# Varying the interface of a minibinder against ArsD

The target, bacterial arsenical resistance operon repressor ArsD: MKKLEVFDPAMCCSTGVCGVEVDPVLAQFSADLKWVAEQGIHVERHNLGQEPQAFAANPTVLKEIETGLDRLPIILLDGHVITTGVYPSRQQLAQKLDIKLTLEDKPPVESGSCCTPKSGCC

The starting minibinder, 68 residues long: SPSIKELARRARRLMRRSKNEEIKKIIRIVLLKFPKKNPGGEPPVPMDKEDREYKMLLMEYVYLLENQ

A model of the two together, with the target as the first chain:
């Protein structure tokens, strides 16, 4: 079973609400991790402020953050770094995890009618 | 509420007494990174997201060290 480990900076929370604001990137990433878990991948997530011991117990993570805290987030697949400093998209996660992604077409722009609006219907 | 400078000084003092070597590794890295960004002391007000994150980290780590 593949294991995905996410090491977040302190101001990031797994719900996508960091402090008083909703961060849509983090909210989407949290949904993407739920989707990854549904594919049978074991997902762990650690926050630097709440779980410093998890960071300290991982020599790979320690080495990365010694370069700078802007290396967070750090994502590991089976102990190997796959991304640093960015939250990958669902498509990027699927590619790195070798998961087939089924994408639904984007909803049409709210133009009202099919195929007659400027750009949004088709 | 205490300043980032006061929190950092308190964290350094608490680390010298702490036997939790794993937490100390992380706190030392955090303390080294912040002084390079704001070498003269306190960040400008209002603080940006990175400075607020740093202050929150210091507050959490002081709490963890005090309650070991």
């Amino acid at each position: 079973m593949k294991k995905l480990e996410v090491f977040d900076p302190a101001m990031c929370c797994s719900t996508g609400v960091c402090g008083v604001e909703v961060d849509p990137v983090l909210a989407q990433f949290s949904a993407d991790l739920k989707w990854v878990a549904e594919q049978g991948i074991h997902v762990e997530r650690h926050n630097l402020g709440q779980e410093p011991q998890a960071f300290a117990a991982n020599p790979t993570v320690l080495k990365e953050i010694e370069t700078g805290l802007d290396r967070l987030p750090i994502i590991l697949l089976d102990g190997h770094v796959i991304t640093t400093g960015v939250y990958p998209s669902r498509q990027q996660l699927a590619q790195k995890l070798d998961i087939k992604l089924t994408l639904e077409d984007k909803p049409p722009v709210e133009s009202g009618s099919c195929c007659t609006p400027k750009s949004g219907c088709c | 509420s205490p300043s980032i400078k006061e929190l950092a000084r308190r964290a350094r003092r608490l680390m010298r007494r702490s036997k939790n070597e794993e937490i100390k590794k992380i706190i030392r890295i955090v303390l080294l990174k912040f002084p390079k960004k704001n070498p003269g002391g306190e960040p400008p007000v209002p603080m940006d997201k990175e400075d607020r994150e740093y202050k929150m980290l210091l507050m959490e780590y002081v709490y963890l060290l005090e309650n070991q």

The site combined helices and loops. Binder helix 2 lay along a largely helical stretch of the target from Q53 to G68, while helix 3 met target P52 and the loops carrying A10, M11, L48 and G49. All structures and binding outcomes here were computed rather than measured.

Each design was compared with its parent, the best design up to that point. Residues belong to the binder unless marked as the target's.

## K33→L/E53→L

K33 hydrogen-bonded to the target backbone at T67, and E53 did so at A10 and M11. Replacing both with leucine made a far poorer predicted binder, with no reliable placement on ArsD. Leucine side chains cannot form such bonds, which may have mattered at either position.

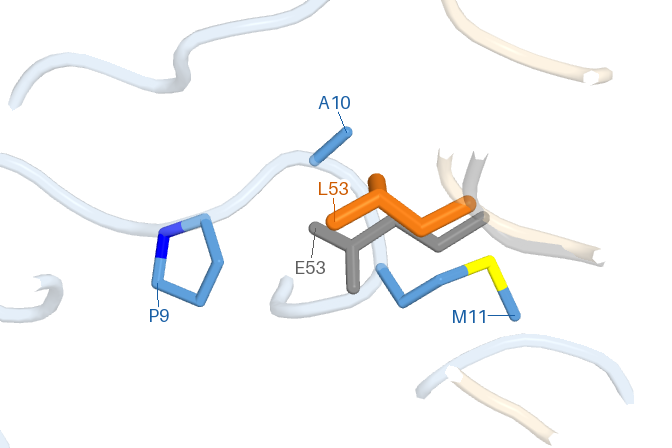
E53→L laid onto the parent's pose, with the old side chain gray, the new one orange and target P9, A10 and M11 blue. Here and below, any dashes link polar atoms that lie close in one sampled model; the discussion ignores those that don't recur across predictions.

## L57→Y

L57 nestled against target A10 and L48. With tyrosine there, predicted affinity was lower. The binding mode became uncertain, perhaps because the ring was too bulky for the space between the loops.

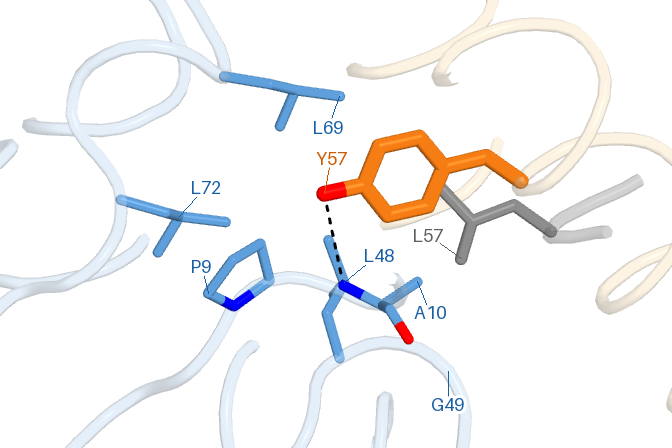
L57→Y among target A10, L48 and L69.

## Y61→K

Y61 hydrogen-bonded to the backbone of target L48 and rested on target P52. Lysine sent predicted binding downward. No clear pose emerged, suggesting that a flexible, charged chain could not replace a ring with a well-placed hydroxyl.

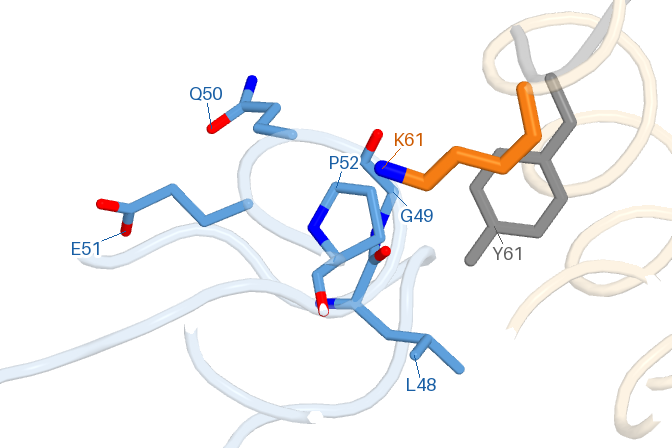
Y61→K overlaid on the parent's pose near target L48 and P52.

## E22→Q/Y61→T

E22 touched target A56, while Y61 spanned target L48 and P52. The modelled interaction suffered badly from this pair and lost its defined geometry. Threonine was probably too short to do tyrosine's job, though glutamine may have contributed.

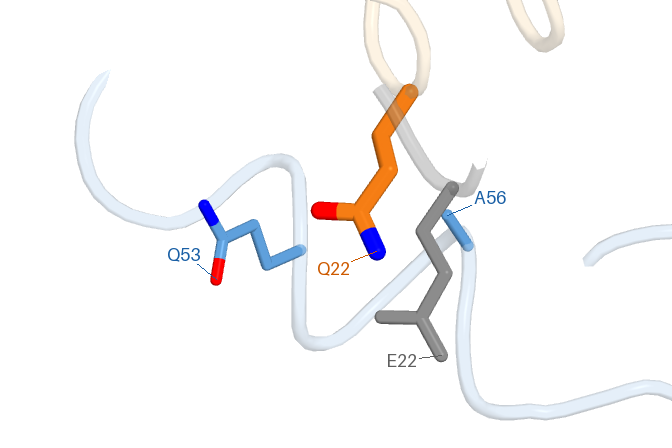
E22→Q beside target Q53 and A56.

## L57→K/E60→R

L57 contacted target A10 and L48, and E60 lay against target G49. These changes made a much weaker predicted binder that could not be placed with confidence. Burying a charge at position 57 was a plausible cause, but was not tested alone.

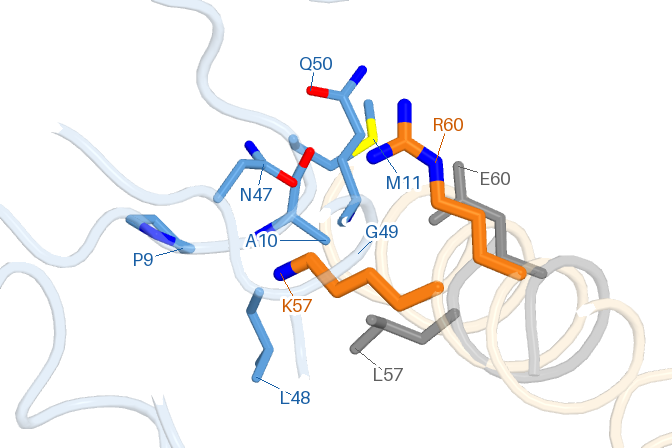
L57→K/E60→R on the parent's pose, with target A10, L48 and G49.

## I23→T/I26→L

I23 met target Q53, and I26 sat against target F55, A56 and L62. After both changes, computed affinity was far lower. The complex was poorly defined; lost nonpolar surface at 23 or altered branching at 26 could have spoiled the fit.

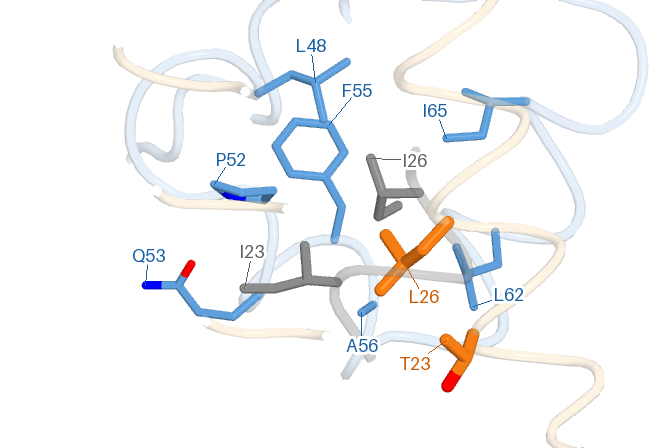
I23→T/I26→L facing target Q53, F55, A56 and L62.

## L32→R/K33→L

L32 had no consistent partner, while K33 bonded to the backbone of target T67 and touched target G68. Predicted binding moved upward, and this design became the parent.

L33 settled against target G68 and L69, and R32 grazed target E66. Nonpolar packing, favorable charge or both may have helped, even as binder E50 came near the like-charged target D70.

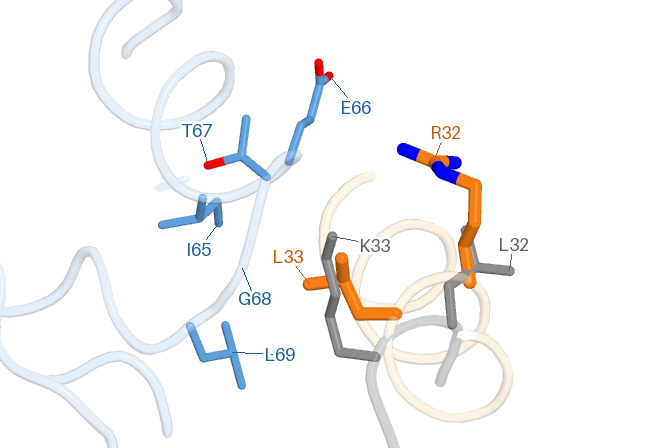
L32→R/K33→L alongside target E66, G68 and L69.

## K25→R

K25 leaned on target L62. With arginine, the modelled interaction was essentially unaffected, so the parent stayed. R25 kept that contact and added a hydrogen bond to the backbone of target A56, perhaps worth little more than the bonds to water it replaced.

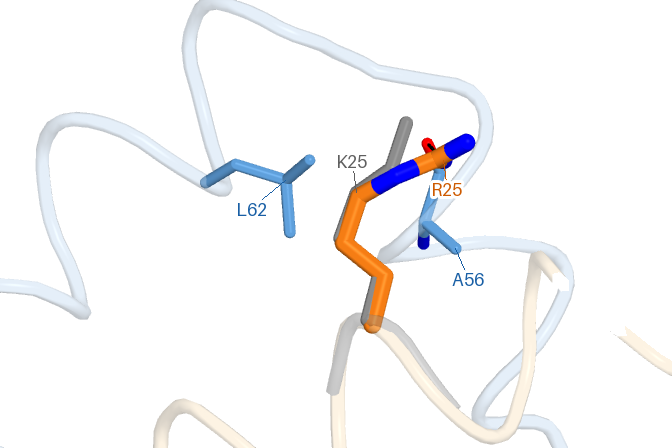
K25→R near target A56 and L62.

## L64→M

L64 only brushed target G49 and P52. Methionine made a better predicted binder and was carried forward. M64 packed against target Q50 and P52, probably helped by its longer, more flexible chain. Binder E50 also no longer sat close to target D70.

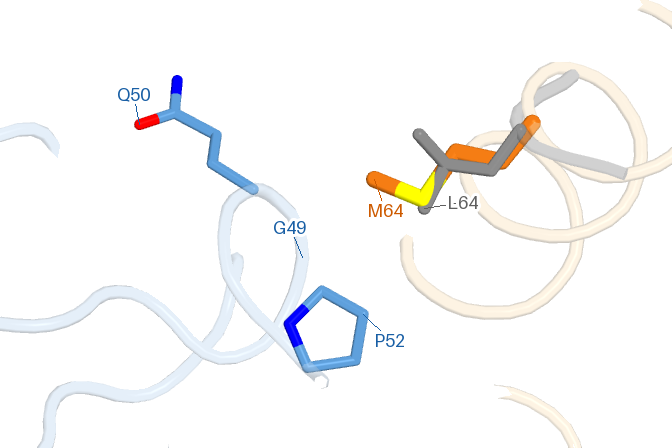
L64→M next to target G49, Q50 and P52.

## N20→D/I23→L

N20, in a loop, made no lasting contact, and I23 now touched target P52. After these changes, predicted affinity was higher, and both were kept.

D20 hydrogen-bonded to target Q53, while L23 stayed on target P52. Elsewhere, K25 gained contact with target L62 and R52 left target M11. The new bond was a plausible contributor, though neither change was isolated.

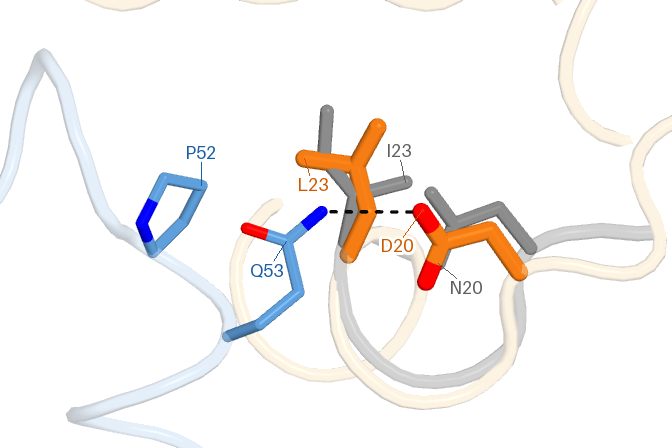
N20→D/I23→L with target P52 and Q53.

## E60→N

E60 skimmed target G49 in this parent. Asparagine moved predicted binding in neither direction and was not kept. N60 hydrogen-bonded to that glycine's backbone, apparently with little net benefit.

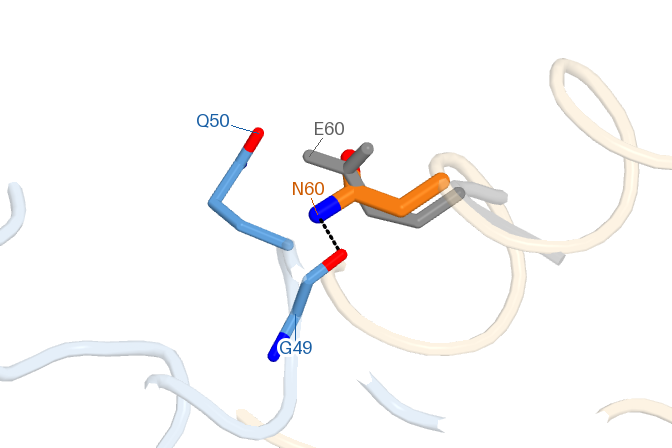
E60→N beside target G49 and Q50.

## E22→D/I26→R

E22 lay on target Q53 and A56, and I26 on target P52, F55 and A56. The computed interaction suffered severely, leaving no dependable pose. Arginine probably suited this nonpolar patch poorly, and the shorter aspartate may also have cost contact.

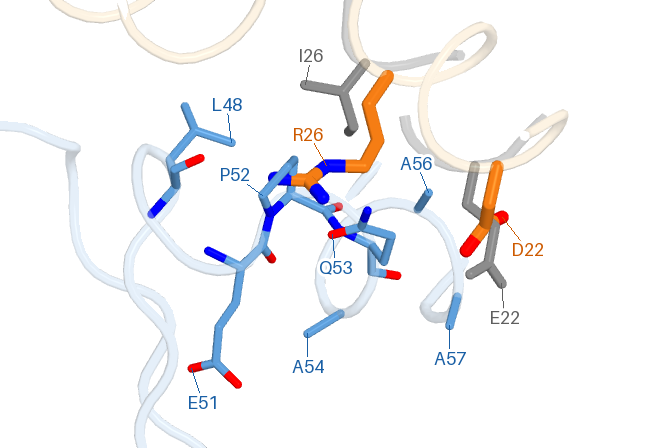
E22→D/I26→R superimposed on the parent's pose near target P52, Q53 and A56.

## I29→N/L57→W

I29 covered target I65 and E66, while L57 met target A10 and L48. The pair made a far poorer predicted binder with an uncertain orientation. Asparagine removed nonpolar surface and tryptophan probably crowded the loops; either could have been responsible.

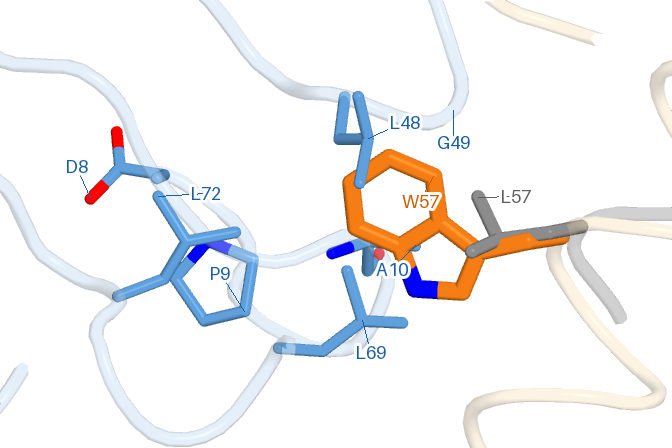
L57→W set onto the parent's pose among target A10, L48 and L69.

## E22→M/E53→L

E22 touched target Q53 and A56. E53 contacted target A10 and M11, hydrogen-bonding to the alanine's backbone. After these changes, expected affinity was much lower.

M22 added contact with target A57, but L53 scarcely reached target A10 and M11, and M56 lost both. The hold on that loop seemed to have loosened, although the blame could not be assigned to one change.

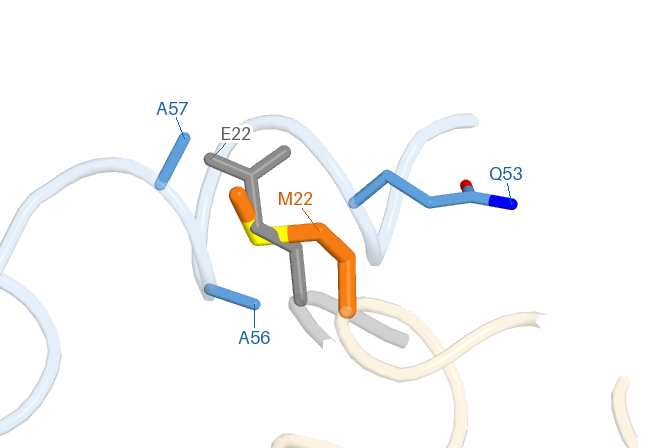
E22→M against target Q53, A56 and A57.

## P35→R

P35 sat in helix 2 without a regular target contact. Arginine shifted predicted binding upward, giving a new parent.

The contacts did not explain this: R35 found no steady partner either, and E53 lost its packing against target A10. Removing proline, which disrupts helical hydrogen bonding, may have steadied the helix.

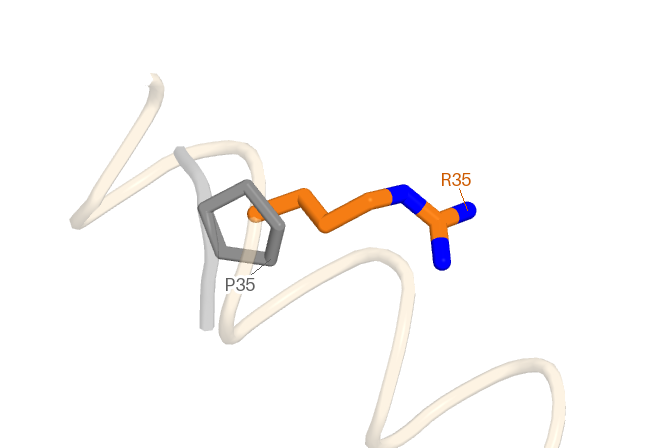
P35→R, with no target residue near enough to draw.

## L23→Y/M64→R

Both L23 and M64 touched target P52, and M64 also met target Q50. The modelled interaction suffered, and the parent stayed.

Y23 remained on target P52, but R64 left it, hydrogen-bonding to target G49 and Q50. R52 and E53 gained contacts along target P9–M11, while E22 lost target Q53 and K25 lost target A56. The additions apparently could not offset the lost packing.

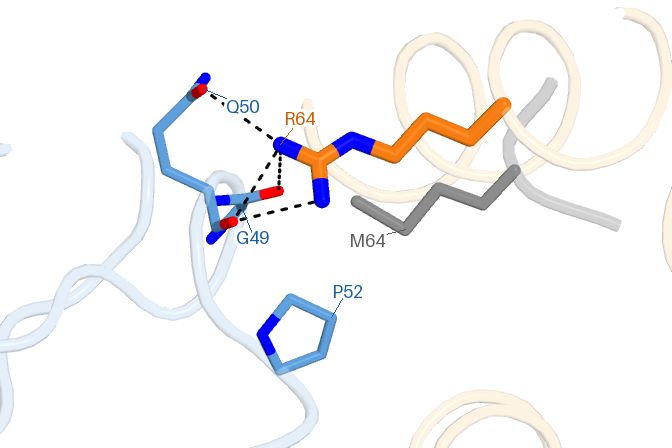
M64→R near target G49, Q50 and P52.

## E53→L

By now, E53 touched only target M11. Leucine alone made a roughly equivalent predicted binder and was not adopted. L53 rested on target L69 instead. This parent had no target hydrogen bond to lose at 53, which might explain the contrast with the earlier pairs, as might their accompanying changes.

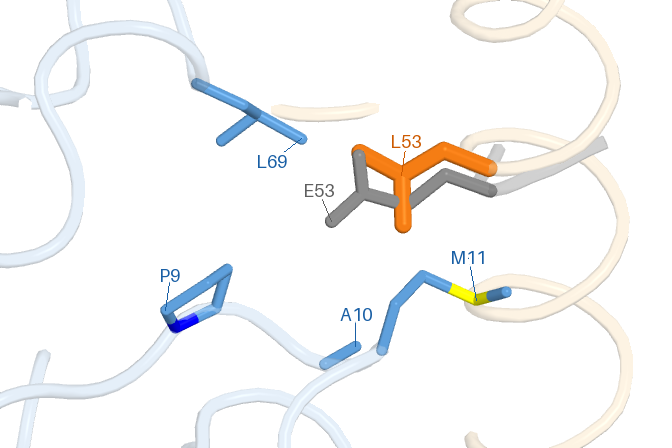
E53→L with target A10, M11 and L69.

## L33→F

L33 lay against target G68 and L69. With phenylalanine, predicted affinity was about the same, so leucine stayed. F33 also reached target T67, while E22 added target A57 and L23 added target Q53. Leucine apparently already supplied the useful packing.

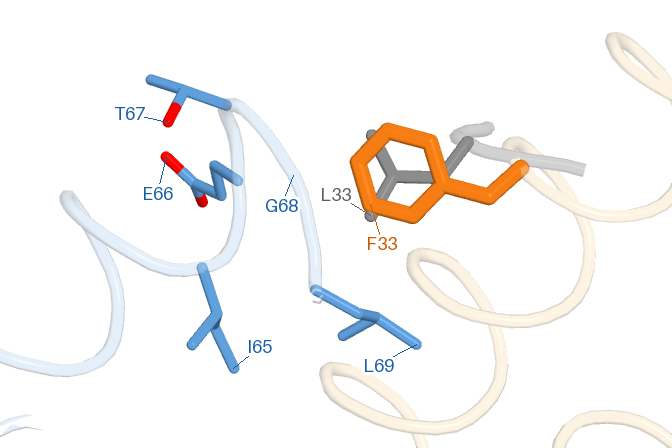
L33→F alongside target T67, G68 and L69.

## The final design

The best design carried N20→D/I23→L/L32→R/K33→L/P35→R/L64→M. It had a confidently modelled interface and was predicted to bind far better than the start.

Its sequence: SPSIKELARRARRLMRRSKDEELKKIIRIVLRLFRKKNPGGEPPVPMDKEDREYKMLLMEYVYMLENQ

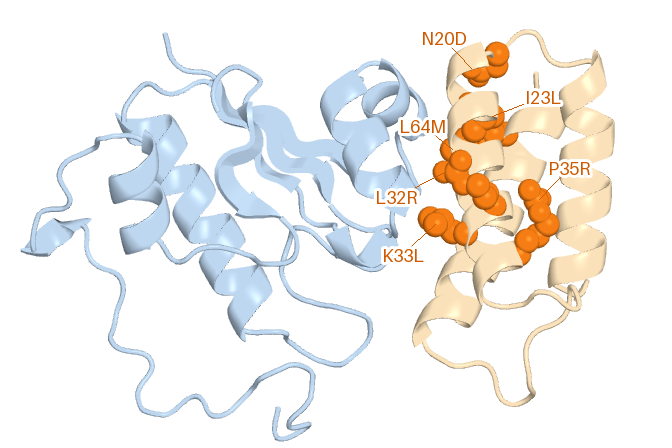
The final complex, with ArsD pale blue, the binder pale orange and side chains differing from the start as orange spheres.

## What ArsD wants from a binder

The predictions favored compact nonpolar side chains at the center: I26 on target P52, F55 and A56, I29 on target I65 and E66, and L57 between target A10 and L48. They also favored tyrosine at 61, which both packed on target P52 and bonded to the backbone of target L48. Single changes supported the preferences at 57 and 61, while those at 26 and 29 rested on pairs.

Around this center, the better predicted binders had methionine at 64, leucine or phenylalanine at 33 alongside R32, and D20 together with L23. Arginine was preferred to proline at 35, away from the contact surface.

The predictions argued against aromatic bulk at 57, charged or polar replacements in the nonpolar center, and losing the ring at 61. An extra hydrogen bond at 25 or 60 made little difference, so they favored preserving close packing over simply adding polar contacts.